# Shaping a minibinder for a Mycobacteriales transcriptional regulator

The starting design is a helical minibinder of 94 residues, and its target is a putative transcriptional regulator from Mycobacteriales, possibly a single domain of it.

Target sequence: MSVARWGSLDWDTYAYSFGHRLLVIRKERGYSQEQLAERSGMHRNQISNLERGTSNREPFVSDPQLSTVYRLARALDVPPAYLLPDLEQHVRPRSTEQASSDSLSVVEVRLRDDLEFLRRP

Starting design: HRRRRRRAEELREALLAELDALAEEQGASPPVAADARRILRLALDDLEGGVDGRPYFQHHRLVLEEVDDGPEARTERALNEHAERAYERARRAQ

The two are predicted to dock like this:
Amino acid sequence: MSVARWGSLDWDTYAYSFGHRLLVIRKERGYSQEQLAERSGMHRNQISNLERGTSNREPFVSDPQLSTVYRLARALDVPPAYLLPDLEQHVRPRSTEQASSDSLSVVEVRLRDDLEFLRRP
Amino acid sequence: HRRRRRRAEELREALLAELDALAEEQGASPPVAADARRILRLALDDLEGGVDGRPYFQHHRLVLEEVDDGPEARTERALNEHAERAYERARRAQ
Repeated sequence: MSVARWGSLDWDTYAYSFGHRLLVIRKERGYSQEQLAERSGMHRNQISNLERGTSNREPFVSDPQLSTVYRLARALDVPPAYLLPDLEQHVRPRSTEQASSDSLSVVEVRLRDDLEFLRRP
Repeated sequence: HRRRRRRAEELREALLAELDALAEEQGASPPVAADARRILRLALDDLEGGVDGRPYFQHHRLVLEEVDDGPEARTERALNEHAERAYERARRAQ
């Protein structure tokens, strides 16, 4: 795979982190992939691919447009930042959310806490 | 040590080649084959750097819980199970 497409980024690690966040938030909202697809105006297969971090086009890694992120965030009723990995630190070549099983668990707990906070008056 | 590093690199390439062969044998679509290979490669790269590579497999299992059972889903599961076993073989060899 050509590194030139994404510069110095190991983009696949970010695609996996995005997909993980999308999956967690969707499940916390109680939506199936089909329900989220309907709410966001997308096909279910697009939701499935985003959560996998894959694409049907070479190089087979998902790379959603920014407008896609905003459409998903609106459908999920969350700030778009919740879908974006590694926001609170300098961008590294690889997503730090994929660094360990503990990192994935921390992200899941953090997202659940953030979603609970949004419900507070 | 150069000899140990060369052996580790040889094992890595052999494991990726085994996965590629299984993907071809199973008739995996290009996206499915590419994803399984990418997951194993990333996990092995992390392992070489002293980082746990299991998160990629954990995430993929969560994704697979969402899909209907079918030929492509069964192929995808088989590749990921093989990839995870390959990763564990590499981890134990260290």

The binder's helix 2 lies across target Asp12, Tyr16 and Phe60. Helix 3 runs past target His20 and Leu23 to Arg26 and Lys27, while helix 4 reaches target Arg52.

All structures and binding effects here are a model's estimates, not measurements. Each variant is compared with the reference, the best design so far, and substitutions always refer to the binder.

## 1. E66L

Problem: What happens when Glu66 in helix 3 becomes leucine?

Solution: E66L leaves predicted binding about unchanged. Salt bridges to target Arg26 and Lys27 give way to packing against target Leu23, perhaps an even trade. The starting design remains the reference.

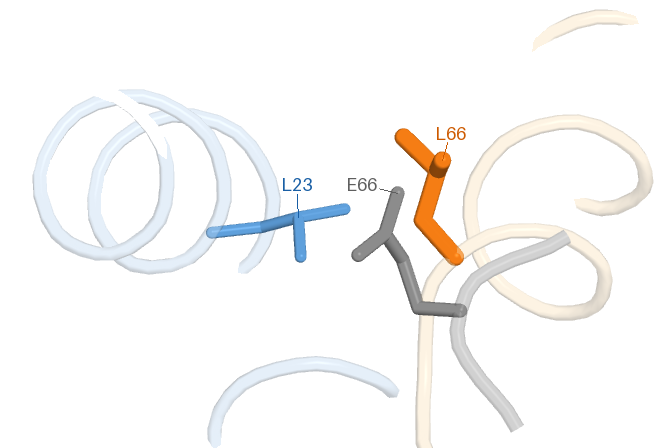
E66L near target Leu23, with the old side chain gray, the new one orange and target residues blue. These views use one predicted model apiece and draw its polar contacts as dashes; the description keeps to bonds found in a majority of the models.

## 2. P30W and L62V

Problem: How does a larger residue in helix 2 combine with a smaller one in helix 3?

Solution: P30W with L62V is expected to reduce affinity. Pro30 originally rests on target Phe60, and Leu62 on target Leu23. The model cannot place this variant reliably, so the cause stays open.

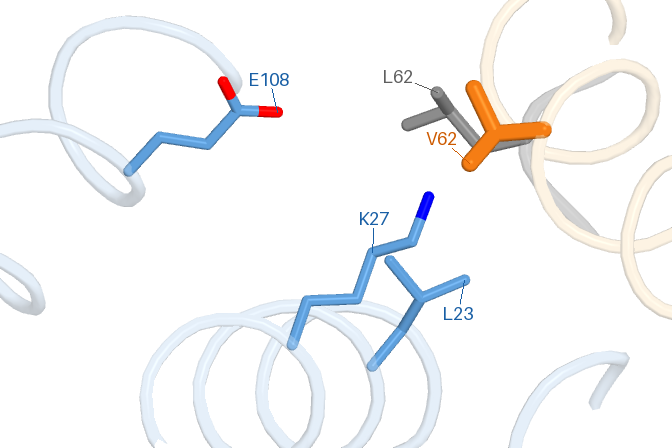
L62V with target Leu23, Lys27 and Glu108.

## 3. E76M

Problem: Does the charge on Glu76 in helix 4 matter?

Solution: E76M is predicted to be harmless, with no clear benefit. Methionine only grazes target Arg52, glutamate's former salt-bridge partner, so that pairing seems dispensable. The reference stands.

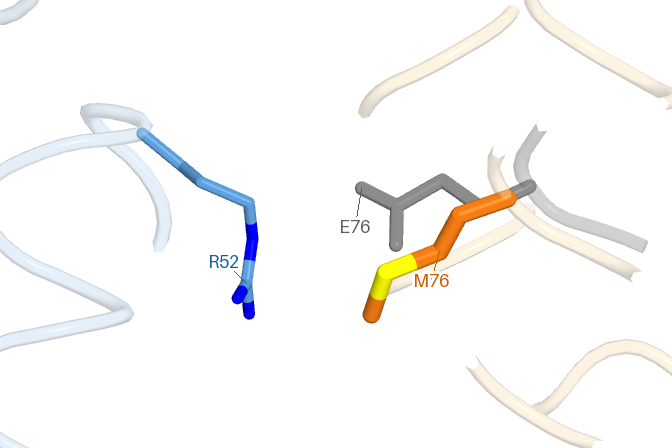
E76M beside target Arg52.

## 4. D52L and V63D

Problem: What if a loop loses a charge and helix 3 gains one?

Solution: Computed binding goes down sharply with D52L and V63D. In the reference, binder Asp52 skims target residues 99–101 and Val63 leans on target Arg52. Burying an aspartate could be costly, but the new pose is too uncertain to blame either substitution.

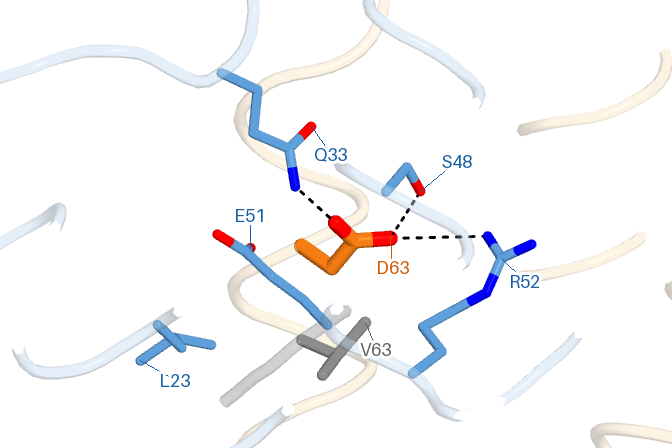
V63D with target Leu23, Gln33, Ser48, Glu51 and Arg52.

## 5. I39F and E76Q

Problem: How does a ring in helix 2 fare alongside an amide in helix 4?

Solution: Predicted affinity is lower with I39F and E76Q. Phenylalanine meets target Tyr16 as isoleucine did, glutamine gives up the salt bridge to target Arg52, and binder Asp35 loses its hydrogen bond to target Tyr16. Since E76M was tolerated, the missing salt bridge seems an insufficient explanation.

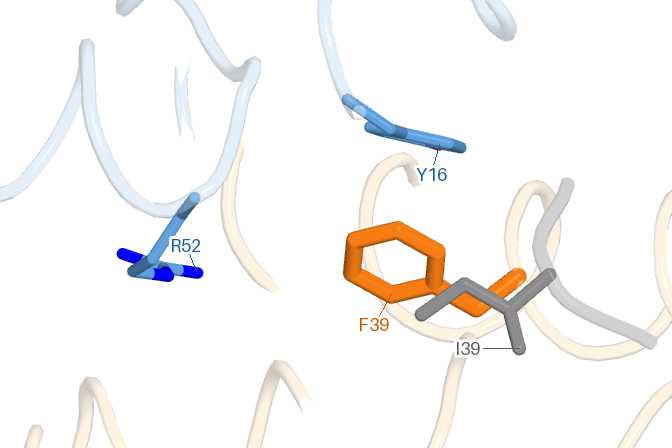
I39F with target Tyr16 and Arg52.

## 6. D35T and E66D

Problem: What comes of threonine in helix 2 and a shorter acid in helix 3?

Solution: D35T with E66D is expected to enhance affinity, and the pair becomes the reference. Position 35 switches its hydrogen bond from target Tyr16 to Thr54. Asp66 keeps the salt bridges to target Arg26 and Lys27 and adds contact with Gln33, despite the like charge of nearby target Glu51. Binder Ile39 and Leu42 lose their packing on target Tyr16. Either substitution could account for the gain.

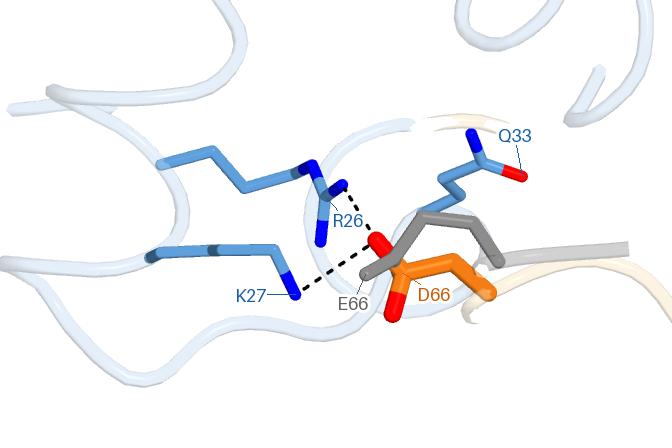
E66D with target Arg26, Lys27 and Gln33.

## 7. I39Y

Problem: How does tyrosine sit at position 39 of helix 2?

Solution: I39Y improves predicted binding and joins the reference. Where isoleucine had no lasting contact, tyrosine lies against target Tyr16 and hydrogen-bonds to the backbone of target Arg52. Binder Arg38 also exchanges its hydrogen bond to target Pro59 for bonds to Gly53 and Thr54. Tyrosine probably suits this spot because it offers a ring for packing and a hydroxyl for anchoring.

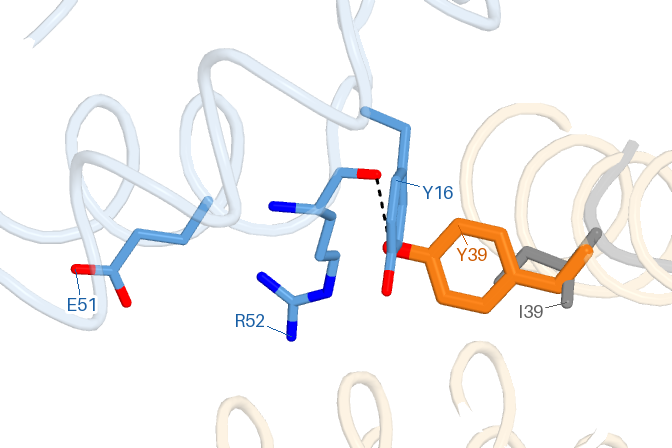
I39Y with target Tyr16, Glu51 and Arg52.

## 8. Y56E

Problem: What follows when Tyr56 in helix 3 becomes glutamate?

Solution: Y56E makes predicted affinity much lower. Glutamate keeps the hydrogen bond to target Gln98 and gains a salt bridge to Arg94, but loses the ring's packing against target Tyr16 and Gln98. A charge pair apparently cannot replace that broad surface.

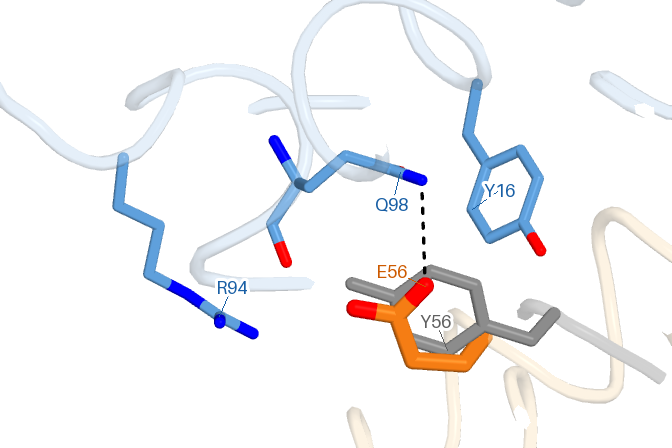
Y56E with target Tyr16, Arg94 and Gln98.

## 9. Y56P and V67T

Problem: What about proline at 56, with threonine in the loop after helix 3?

Solution: Y56P with V67T is predicted to be very harmful. Threonine gains a hydrogen bond to target Arg52, which valine only brushed, but proline retains none of tyrosine's contacts. Losing the ring is the likely cause, as with Y56E, though this pair cannot isolate it.

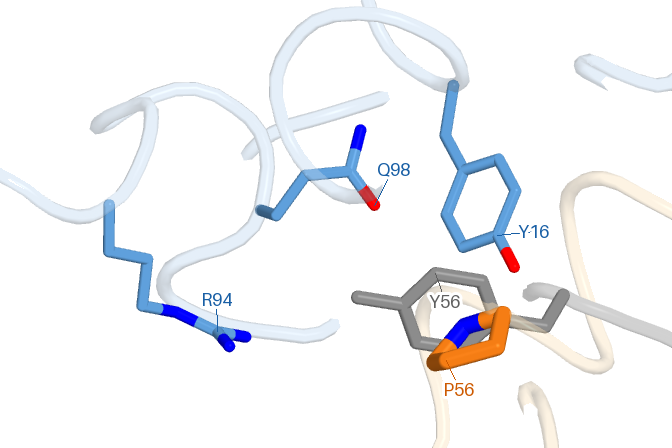
Y56P with target Tyr16, Arg94 and Gln98.

## 10. H60K

Problem: What does lysine do in place of His60 in helix 3?

Solution: Computed binding drops steeply with H60K. Histidine only just reaches target Arg52, and lysine makes no consistent contact, so direct contacts explain little. Charge repulsion is possible, and binder Arg38 also loses its hydrogen bonds to target Gly53 and Thr54.

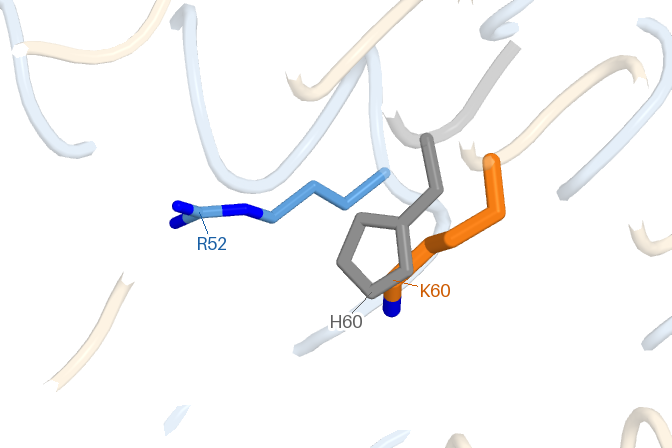
H60K near target Arg52.

## 11. A73T

Problem: Does threonine at position 73 of helix 4 make a difference?

Solution: Predicted binding is essentially unchanged by A73T. Neither side chain settles against the target, which probably explains the tolerance. The substitution is not kept.

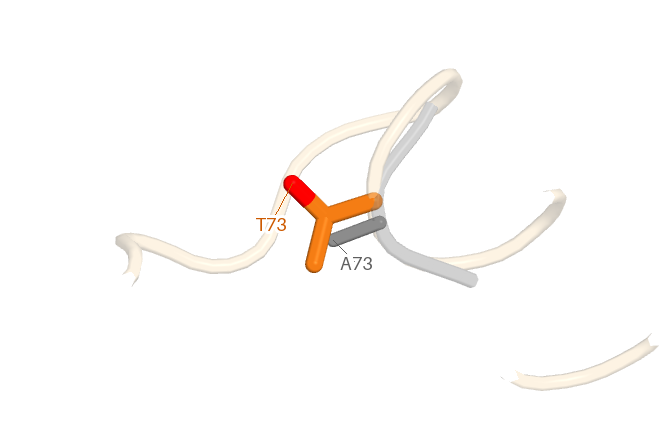
A73T, with no target residue close enough to draw.

## 12. L42M

Problem: What is the effect of methionine at position 42 of helix 2?

Solution: L42M is expected to leave affinity much the same, and the reference keeps leucine. Flexible methionine packs against target Asp12, Thr13 and Tyr16, where leucine was only marginally engaged. Binder Thr35 slips off target Arg52, perhaps offsetting this.

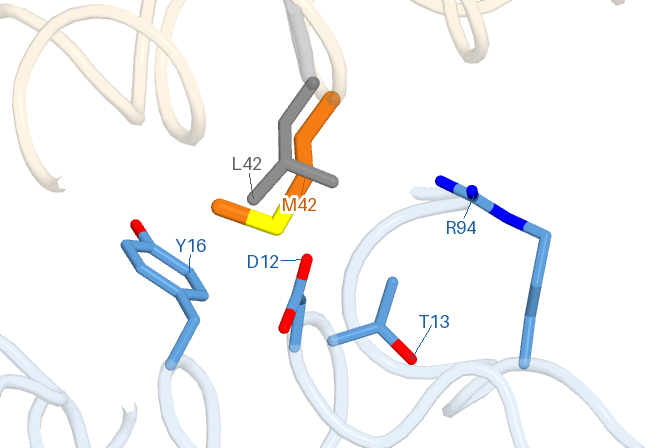
L42M with target Asp12, Thr13, Tyr16 and Arg94.

## 13. P31K and Y56P

Problem: What if helix 2 loses a proline and helix 3 gains one?

Solution: P31K with Y56P greatly reduces predicted binding. Pro31 nestles against target Asn56 and Phe60; lysine keeps the Phe60 contact and hydrogen-bonds to target Asn49 and Asn56. Binder Pro56, however, leaves target Tyr16 and hardly reaches Gln98. Both substitutions may contribute.

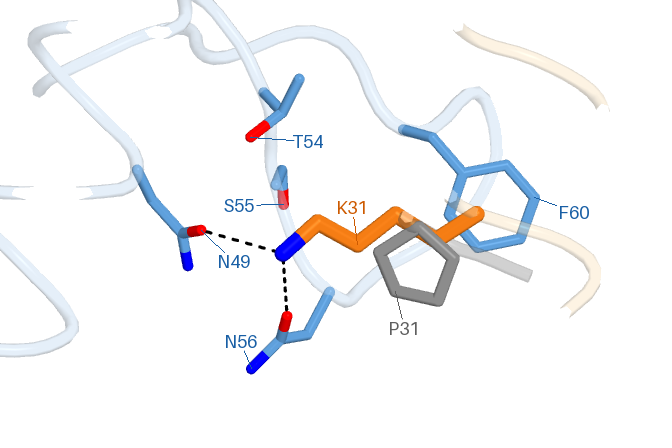
P31K with target Asn49, Thr54, Ser55, Asn56 and Phe60.

## 14. P31K and Y39V

Problem: How does the same lysine fare with valine at 39?

Solution: Predicted affinity is far lower with P31K and Y39V. Lysine again bonds to target Asn49 and Asn56, but sits near the positive target Arg52. Valine touches target Tyr16 without tyrosine's backbone hydrogen bond. Repulsion and the lost anchor are both plausible causes.

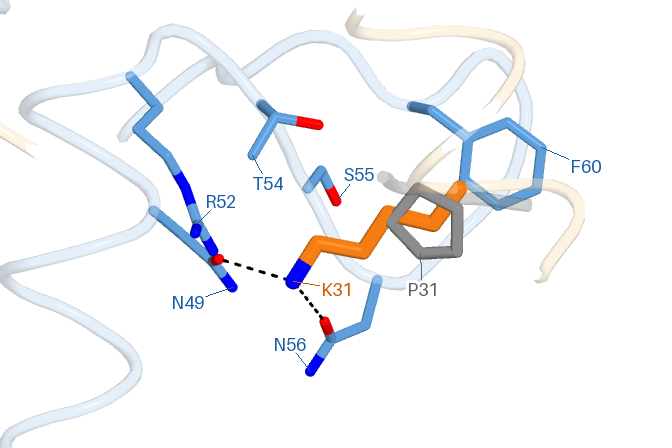
P31K with target Asn49, Arg52, Thr54, Ser55, Asn56 and Phe60.

## 15. P31Y

Problem: What does tyrosine alone do at position 31?

Solution: P31Y is expected to reduce affinity substantially. Tyrosine hydrogen-bonds to target Asn49 and Arg52 and contacts Thr54 and Ser55, but abandons target Asn56 and Phe60. Proline's close fit against this target loop may matter more than added bonds.

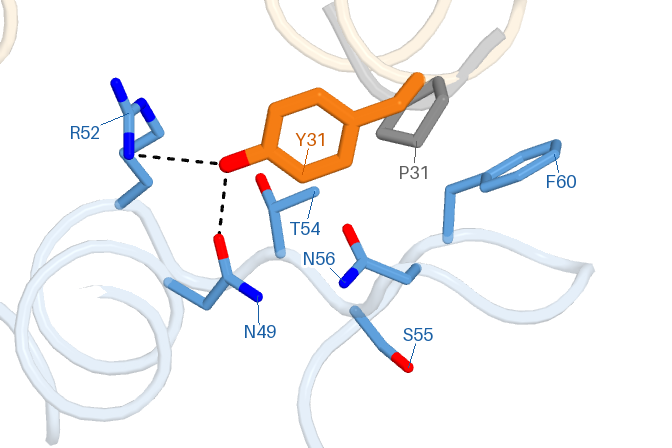
P31Y with target Asn49, Arg52, Thr54, Ser55, Asn56 and Phe60.

## 16. R38H and L62Q

Problem: What results from histidine in helix 2 and glutamine in helix 3?

Solution: Computed binding goes down with R38H and L62Q. Glutamine still meets target Leu23, as leucine did. Histidine keeps contact with target Asp12 but loses arginine's packing on Val61 and hydrogen bonds to Gly53, Thr54 and Phe60. Its shorter reach is a likely factor, though neither substitution is tested alone.

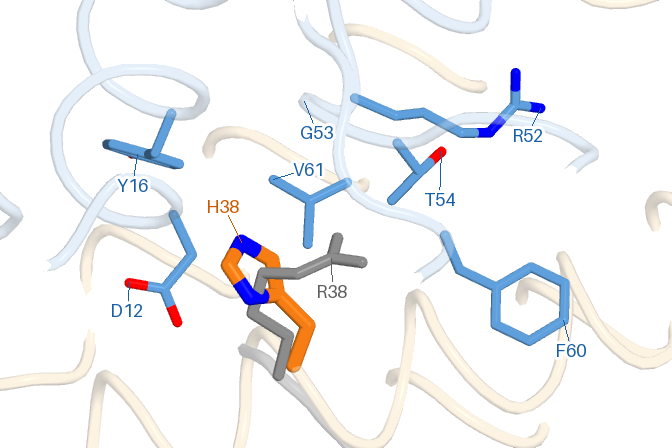
R38H with target Asp12, Tyr16, Arg52, Gly53, Thr54, Phe60 and Val61.

## 17. P31Q

Problem: How does glutamine compare with Pro31?

Solution: P31Q is predicted to be harmful. Glutamine hydrogen-bonds to target Asn49 and Asn56 but leaves Phe60, and binder Arg38 lets go of target Gly53 and Thr54. Proline's rigidity may help position helix 2.

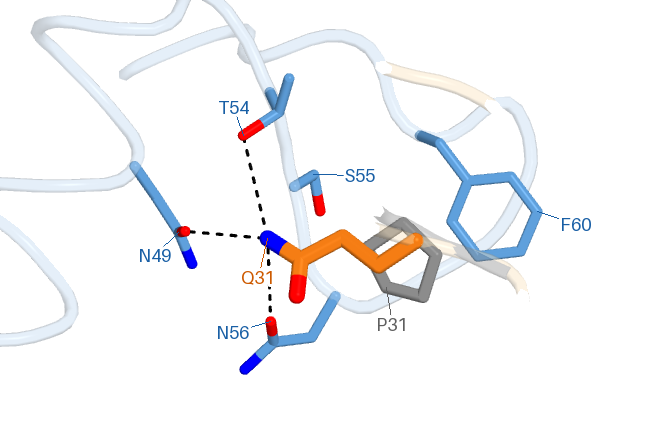
P31Q with target Asn49, Thr54, Ser55, Asn56 and Phe60.

## 18. P31S and P55I

Problem: What happens when prolines in helices 2 and 3 are replaced together?

Solution: Predicted binding is reduced by P31S with P55I. Serine keeps target Phe60 but loses Asn56, while isoleucine leaves target Leu104 and only skims Tyr16. Lost packing at either site could be responsible.

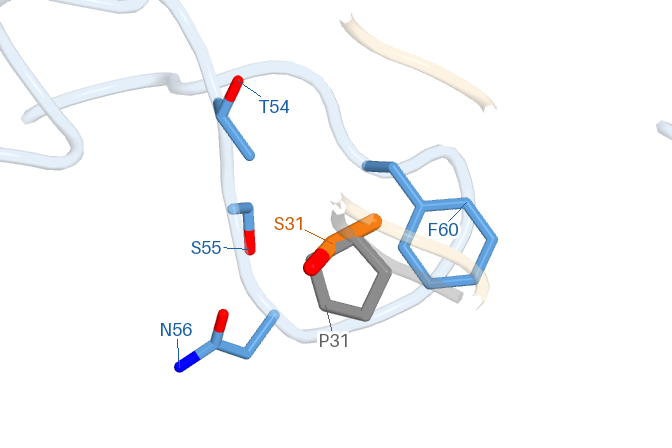
P31S with target Thr54, Ser55, Asn56 and Phe60.

## The resulting design

The best design is variant 7, carrying D35T, I39Y and E66D. Its interface is modelled with confidence, and its predicted affinity is far higher than the starting design's.

Final sequence: HRRRRRRAEELREALLAELDALAEEQGASPPVAATARRYLRLALDDLEGGVDGRPYFQHHRLVLEDVDDGPEARTERALNEHAERAYERARRAQ

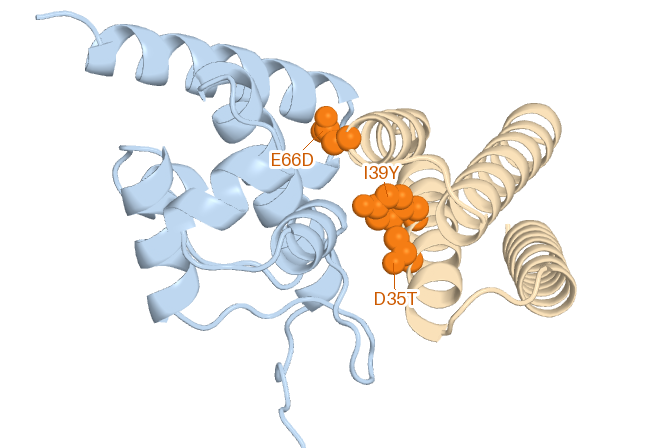
The final complex, with the target pale blue, the binder pale orange and the changed side chains as orange spheres.

## What this target wants

The predictions favor tyrosines at binder positions 39 and 56, both packed against target Tyr16 and anchored by hydrogen bonds. They also favor rigid Pro31 against target Asn56 and Phe60, and probably the long reach of Arg38 into the target loop around Gly53.

Thr35 and Asp66, a small hydroxyl side chain and a short acid, are favored as a pair. Pro30, Pro55, Leu62 and Val63 supply nonpolar packing that seems worth keeping, although each was changed only alongside another residue. Positions 42, 73 and 76 appear more forgiving.

The predictions argue against removing either tyrosine, replacing Pro31 or putting lysine at 60. Against this target, a new hydrogen bond or salt bridge often fails to make up for lost packing.